Mutating a minibinder against an OGFr domain protein

The starting design was a helical minibinder of 78 residues, set against an opioid growth factor receptor (OGFr) conserved domain-containing protein from Pseudomonadota. All structures and outcomes here were computed rather than measured, and real binding may differ.

Target sequence: MEAQSAIVQFLSGDGRDAAGRSFEEVLAMDDVGLEGRHDFIQWLFPLDEPSQAVPSSPVLTGSDILVLRNFATVQLRLRDATERMLRFYRATAQWKQPFDHNHLRITRIIKSLRLLAGDGPADAFKAAILSEAEDSQVSPTSRRYWSEA

Starting design: RKNKAYTKAFDDIEYKLLKFMKRKELDSPENIKKVIEIFEEYKKQDPDYDSLEDLDKKLKELLGEEDYEEFWHEVIIP

Modelled complex:
């Protein structure tokens, strides 16, 4: 029996988020579900700073980061979550406005991947988003923040 | 404890907004008064996520579109 944090349990496939959903249940949401809900992204792509949008969301400790970086099953889940979010952004248009709340979610994904999976996965997601935003109305401000994350 | 997590989040946003406005020289006494009034209204009502969406509209009016985008990117962690 292990005294691991809720976020480590969730990303390991052994726990539930604050809304009672498993990792697999969150990934199974359709695009309408991902667009309309605001309380899952902090569990798929956690950070070591609190969220103002969902203040009860997890905040990674240094111990959490070390564990998550070294669990192969977590790394596979982060890859799967990244692929799901890329599919979402490729299939939807709401975020392709000059500014949209998704622009901040994208920054979170990049930063969380850099923190937990390393520069390779983070840079790959960033490049895919910037490529998808080509010829869109996404503002230069949002593109700059993504490029610098 | 009263579960006032959004009140704390709104206090943090207010603090960072005032710092942002000072840096951008948007901190006239009139604008400072508007910020205080906006955030006092939300604190009276136990803010939630929907309050954050409504705040979004008010900040766009206060800051203008360019500064509004920069503020959200710089300050809000979703």
């Amino acid at each position: 029996m292990e005294a691991q944090s809720a976020i480590v349990q969730f990303l390991s496939g052994d726990g539930r988020d604050a809304a009672g959903r498993s990792f697999e249940e969150v990934l199974a949401m359709d695009d309408v579900g991902l667009e309309g809900r605001h309380d899952f992204i902090q569990w798929l792509f956690p950070l070591d700073e609190p969220s103002q949008a969902v203040p009860s969301s997890p905040v990674l400790t240094g111990s959490d980061i070390l564990v998550l970086r070294n669990f192969a099953t977590v790394q596979l889940r982060l890859r799967d979550a990244t692929e799901r979010m890329l599919r979402f952004y490729r299939a939807t248009a709401q975020w392709k406005q000059p500014f949209d709340h998704n622009h901040l979610r994208i920054t979170r994904i990049i930063k969380s991947l850099r923190l937990l999976a390393g520069d390779g996965p983070a840079d790959a997601f960033k490049a895919a988003i910037l490529s998808e935003a080509e010829d869109s109305q996404v503002s230069p401000t949002s593109r700059r923040y993504w490029s610098e994350a | 404890r009263k579960n006032k997590a959004y009140t704390k989040a709104f206090d943090d946003i207010e603090y960072k907004l005032l710092k942002f406005m000072k840096r951008k020289e948007l901190d006239s006494p009139e604008n400072i008064k508007k910020v205080i009034e906006i955030f006092e209204e939300y604190k009276k009502q136990d803010p939630d996520y929907d309050s954050l969406e409504d705040l979004d509209k008010k900040l766009k009016e206060l800051l203008g579109e360019e500064d509004y985008e920069e503020f959200w990117h710089e300050v809000i962690i979703p």

The binder met two neighboring surfaces. Y6, A9, D12 and I13 from its first helix, with Y49 and L52 from its third, gathered around the target loop carrying Q52, A53 and P55, and Y49 also reached target H38. Its fourth helix lay against target F99, L104 and Y145, while its tail, ending in I77 and P78, made backbone hydrogen bonds to target S51, Q52 and R108. Each new design was compared with the parent sequence, meaning the best one so far.

We began with A5G, which one would expect to bind more weakly than the parent sequence. Binder A5, in the first helix, had only grazed target P55, and the variant could not be placed reliably. Glycine can loosen a helix, but such a faint contact explained little.

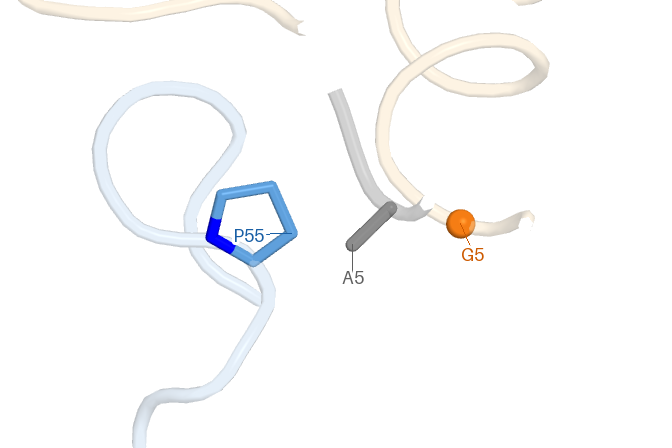
A5G near target P55, with the old side chain gray, the new one orange and target residues blue. In every panel, a dashed line is a polar contact in that particular model; the text goes by what most predictions agree on, which may be fewer bonds.

Next came E69I, and the predicted verdict on binding was a large improvement. In the binder's fourth helix, glutamate had packed against target F99 and hydrogen-bonded to S139. Isoleucine gave up that bond, stayed against F99 and added T141. A branched hydrocarbon probably suited the aromatic ring and the threonine methyl better than a charge did. This became the parent sequence.

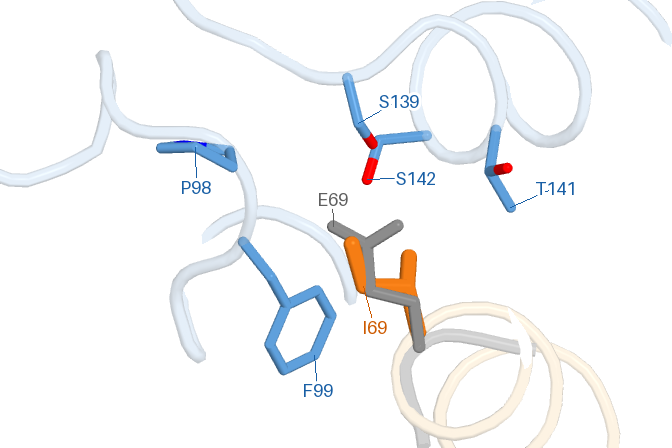
E69I among target P98, F99, S139, T141 and S142.

W72L and I77L, made together, were predicted to be very detrimental to binding. Binder W72, in the fourth helix, had rested on target F99 and L104, whereas leucine reached only L104. In the tail, L77 kept its backbone bonds but packed on target L47 and E49 instead of E49 and S51. The fourth helix gained contacts with target T141 and Y145, while binder Y6 lost target A53. Neither mutation could be blamed alone.

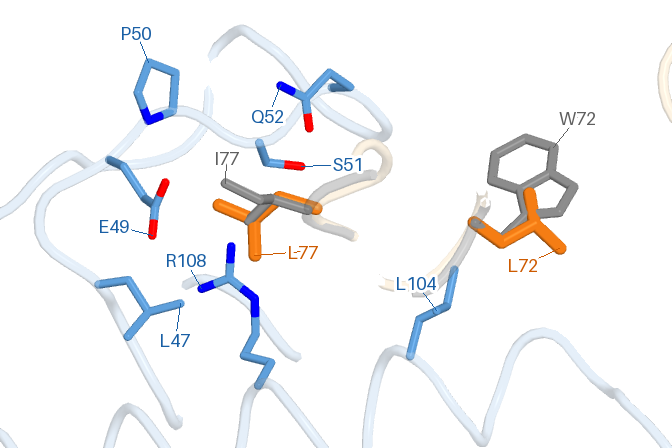
W72L and I77L with target L47, E49, S51, Q52 and L104.

The design pairing I76V with I77L seemed, by prediction, to bind far less strongly than the parent sequence. Binder I76 had packed on target L104, next to I77 on the target loop. No trustworthy arrangement emerged for the variant. Both mutations kept the tail hydrophobic, so its exact shape may have mattered.

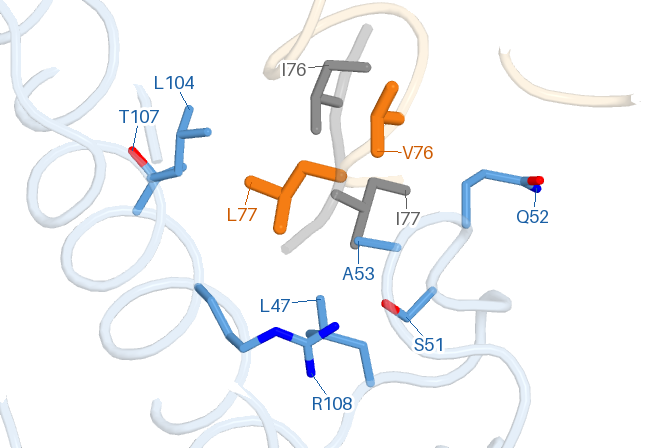
I76V and I77L with target L47, S51, Q52, A53 and L104.

One would expect Y49H to bind much more weakly than the parent sequence. From the binder's third helix, tyrosine had hydrogen-bonded to target H38 and packed on both H38 and A53. With histidine, the binder's placement was uncertain. The shorter ring plausibly could not span the same gap.

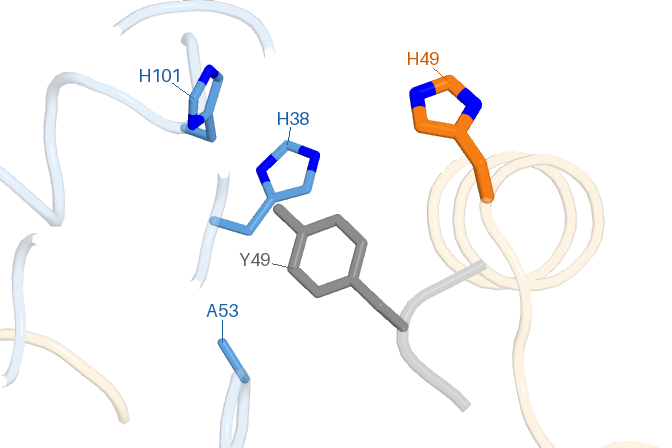
Y49H, laid onto the earlier design's pose, near target H38, A53 and H101.

For E74H with I77F, the computed verdict was much worse binding. Binder E74, in the fourth helix, had merely brushed target Y145, whereas I77 was closely engaged with the target loop. The variant had no dependable pose. A bulky ring at 77 might have disturbed the backbone bonds there, though that mutation was not isolated.

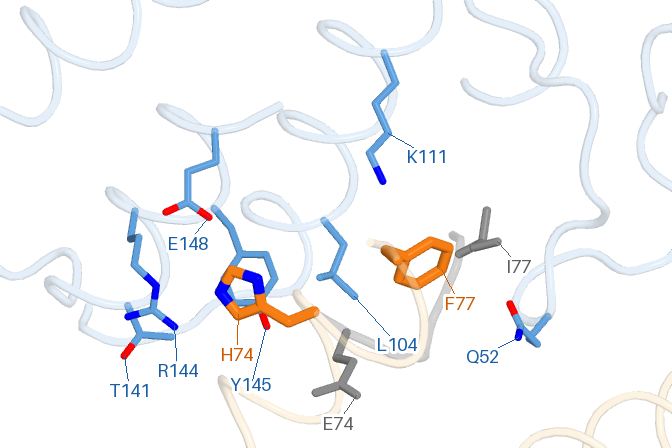
E74H and I77F, laid onto the earlier design's pose, with target Q52, L104, R144 and Y145.

W72F together with V75N was predicted to be beneficial. Binder F72 covered target F99 and L104 as tryptophan had. At 75, late in the fourth helix, the backbone bond to target Q52 faded to a light touch. Meanwhile binder I77 gained a backbone bond with target A53, and binder A9 shifted from target Q52 to P55. The binder may have settled better along the loop, but the credit belonged to the pair. Both were carried into the parent sequence.

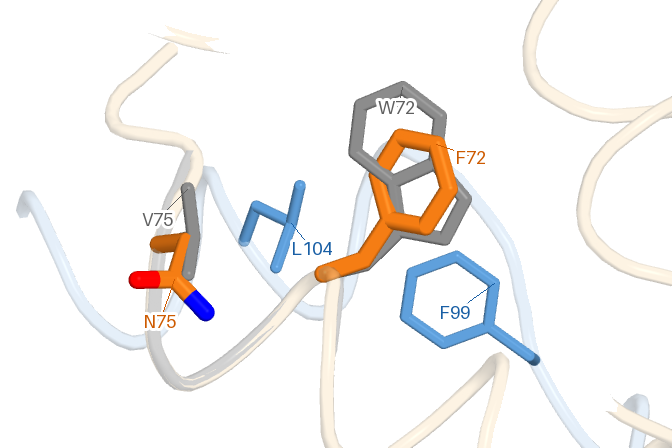
W72F and V75N with target F99 and L104.

The N3E variant appeared in the prediction to bind less strongly than the parent sequence. Neither residue, in the binder's opening loop, made lasting contact with the target, so the contacts did not account for the loss.

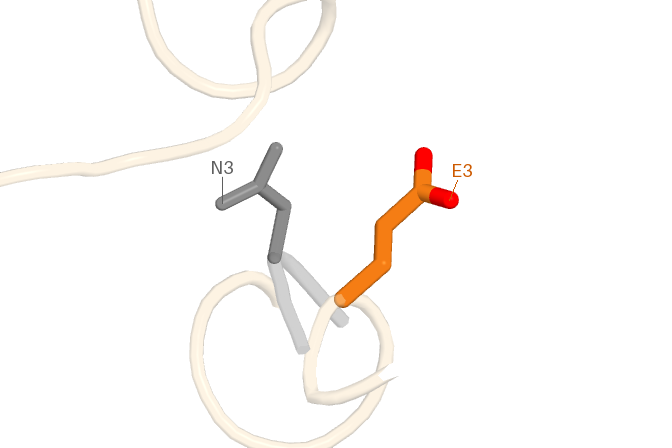
N3E, with no target residue close enough to be drawn.

Y49H was then made in the updated parent sequence, and here one would expect weaker binding. Histidine kept none of tyrosine's contacts with target H38 and A53, and binder Y6 also lost its hold on A53. This suggested that Y49 both reached the target itself and helped keep the first helix seated.

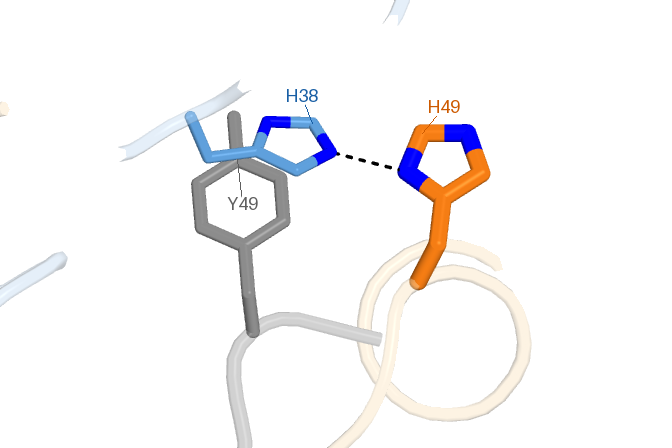
Y49H near target H38, with the old binder laid onto the new pose.

With E70M, predicted binding held steady. Both side chains, in the binder's fourth helix, only skimmed target T141, R144 and Y145. Binder E74 picked up a hydrogen bond and packing with Y145, to no evident benefit. The parent sequence kept E70.

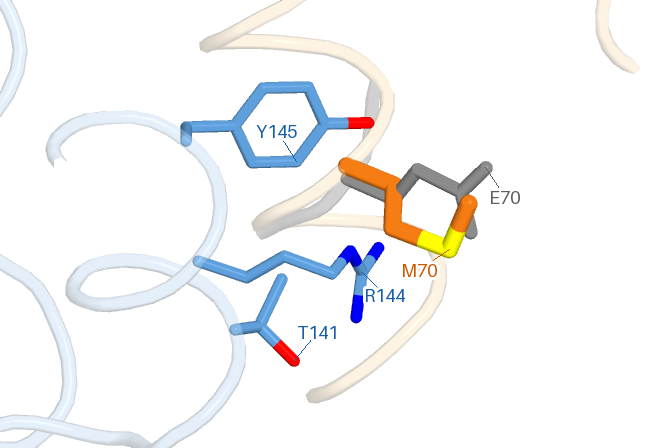
E70M beside target T141, R144 and Y145.

P78F, at the binder's very end, was computed to be beneficial for binding. Proline had packed only on target L104, with backbone bonds to S51 and R108. Phenylalanine reached into a pocket lined by target H38, I41, A53, H101, L104 and R105, and its backbone bonded to Q42 and S51. Binder I69 gained target P98, while binder I77 lost its bond with A53. Filling the pocket was the likely source of the gain, and F78 joined the parent sequence.

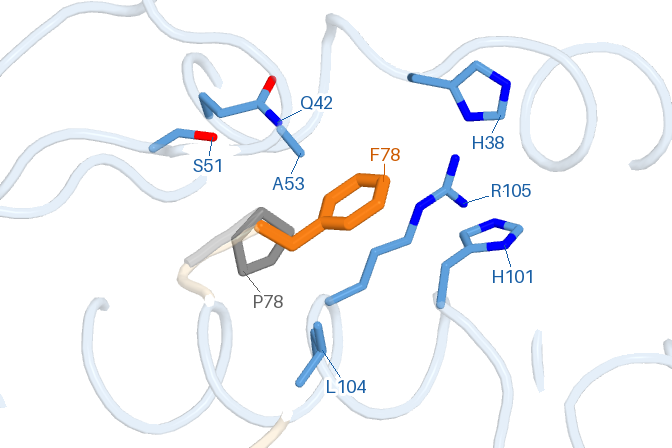
P78F among target H38, Q42, S51, A53, H101, L104 and R105.

E74K seemed, in the calculation, to bind about as strongly as the parent sequence. Either side chain made only glancing contact with target Y145, which probably explained why reversing this binder charge mattered so little. It was not kept.

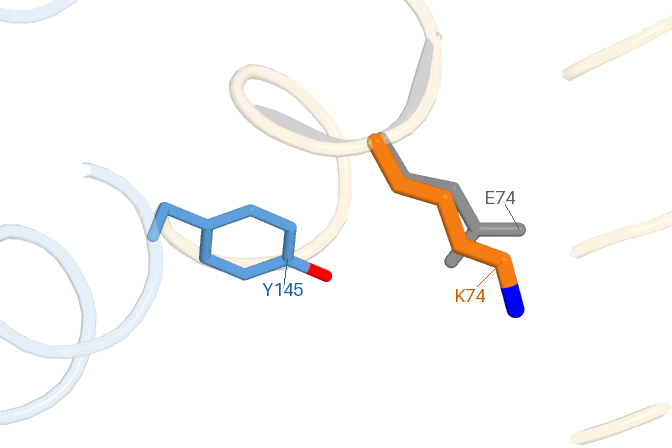
E74K beside target Y145.

One would expect A5L to bind about as tightly as the parent sequence. Binder A5 by now packed on target P55. Leucine extended that to S56, and binder A9 regained target Q52, but the added contact was apparently too peripheral to help. Alanine stayed.

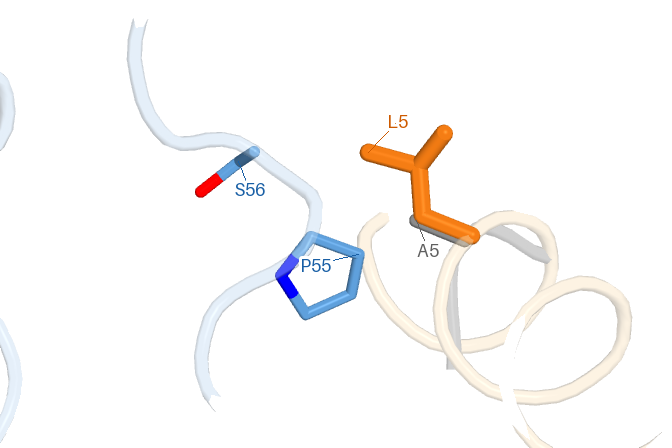
A5L beside target P55 and S56.

For F78Y, the modelled verdict was unchanged binding. Tyrosine occupied the same pocket, exchanging packing on target H38 for a hydrogen bond to it, and binder A9 again met target Q52. The new bond may only have repaid the cost of burying a hydroxyl. The parent sequence retained F78.

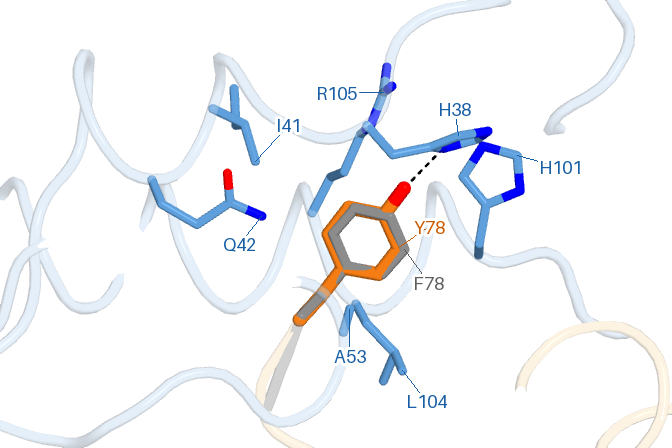
F78Y among target H38, I41, Q42, A53, H101, L104 and R105.

A5G, repeated in this parent sequence, was predicted to be neutral. Glycine hardly reached target P55, where alanine had packed, and binder A9 moved from P55 to target Q52. The interface, strengthened since the first attempt, perhaps absorbed a change that had cost the starting design. Glycine was not adopted.

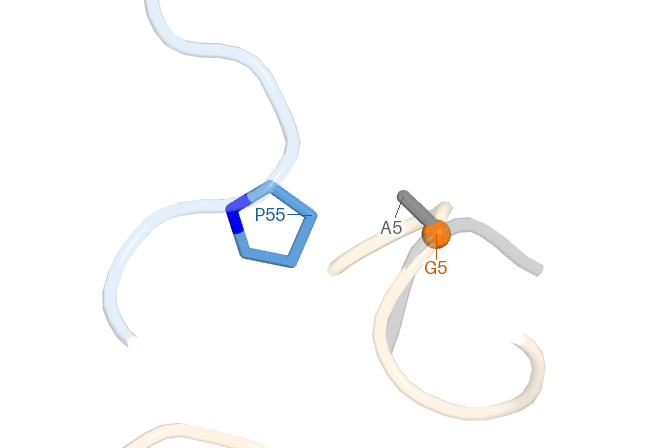
A5G beside target P55.

The F78M variant appeared, as modelled, to bind about as strongly as the parent sequence. Methionine lost packing on target H38 and I41 but kept A53, H101, L104, R105 and the backbone bonds. The binder's tail gained contacts with target Q52 and A53, while binder D12 lost its bond to Q52. Evidently a long hydrophobic chain could stand in for a ring, though it did not displace F78.

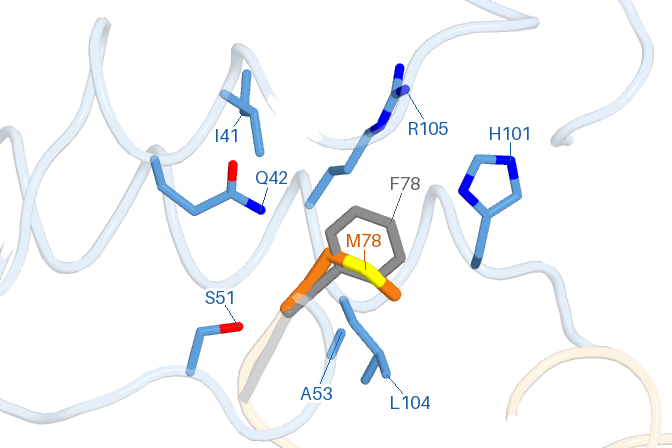
F78M among target I41, Q42, S51, A53, H101, L104 and R105.

One would expect I13F to bind far more weakly than the parent sequence. Isoleucine, in the binder's first helix, had packed on target Q52, and phenylalanine made no stable contact. Binder I76 took up packing on Q52, but binder Y6 lost both its packing and its hydrogen bond with target A53. The ring probably fitted poorly and shifted the helix.

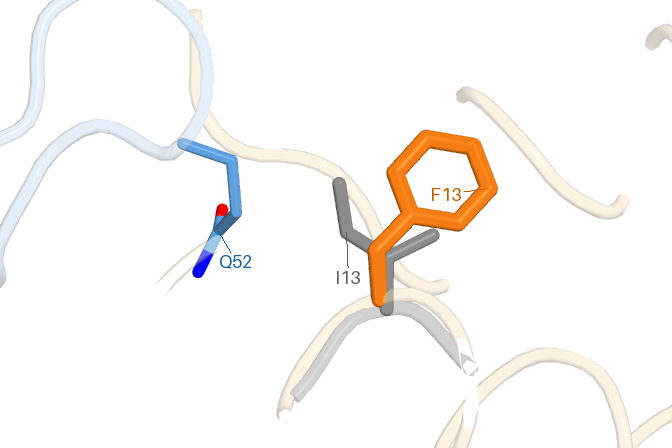
I13F near target Q52.

The best design overall carried E69I, W72F, V75N and P78F. It had a confidently modelled interface and was predicted to bind far better than the starting design.

Final sequence: RKNKAYTKAFDDIEYKLLKFMKRKELDSPENIKKVIEIFEEYKKQDPDYDSLEDLDKKLKELLGEEDYIEFFHENIIF

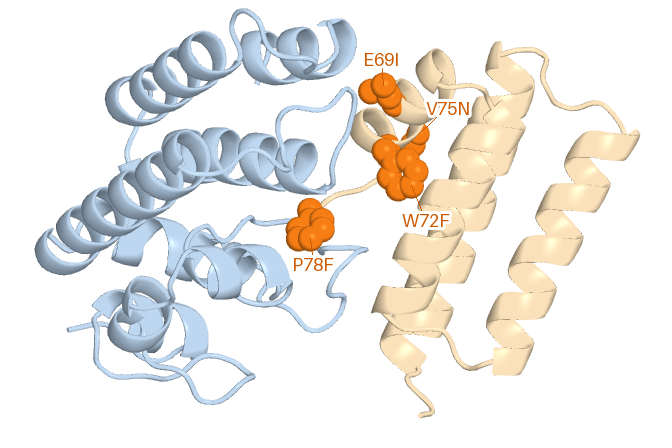
The final complex, with the target pale blue, the binder pale orange and the side chains that differ from the start as orange spheres.

What the predictions favored against this target was hydrophobic packing combined with a well-seated target loop. They favored isoleucine over glutamate at binder position 69, against target F99 and T141, and a large, mostly hydrophobic residue at 78, where F, Y and M served about equally in the pocket by target H101, L104 and R105. F72 against target F99 was favored in company with N75. Binder H73 lay among target F99, H103, L104, S142 and Y145, but was never varied.

On the loop side, they favored keeping binder Y49 for target H38 and A53, and I13 for target Q52. Binder Y6, though never mutated, lost target A53 in several designs predicted to be weaker. The tail was best left with I76 on target L104 and I77 bonded through its backbone to the loop. Binder positions 5, 70 and 74 were more forgiving, even though E70 formed a salt bridge with target R144 in the final model. The changes to avoid were histidine at 49, phenylalanine at 13, glutamate at 3, glycine at 5 in a weaker background, and replacement of I77, which was tested only in pairs but came with a large predicted loss each time.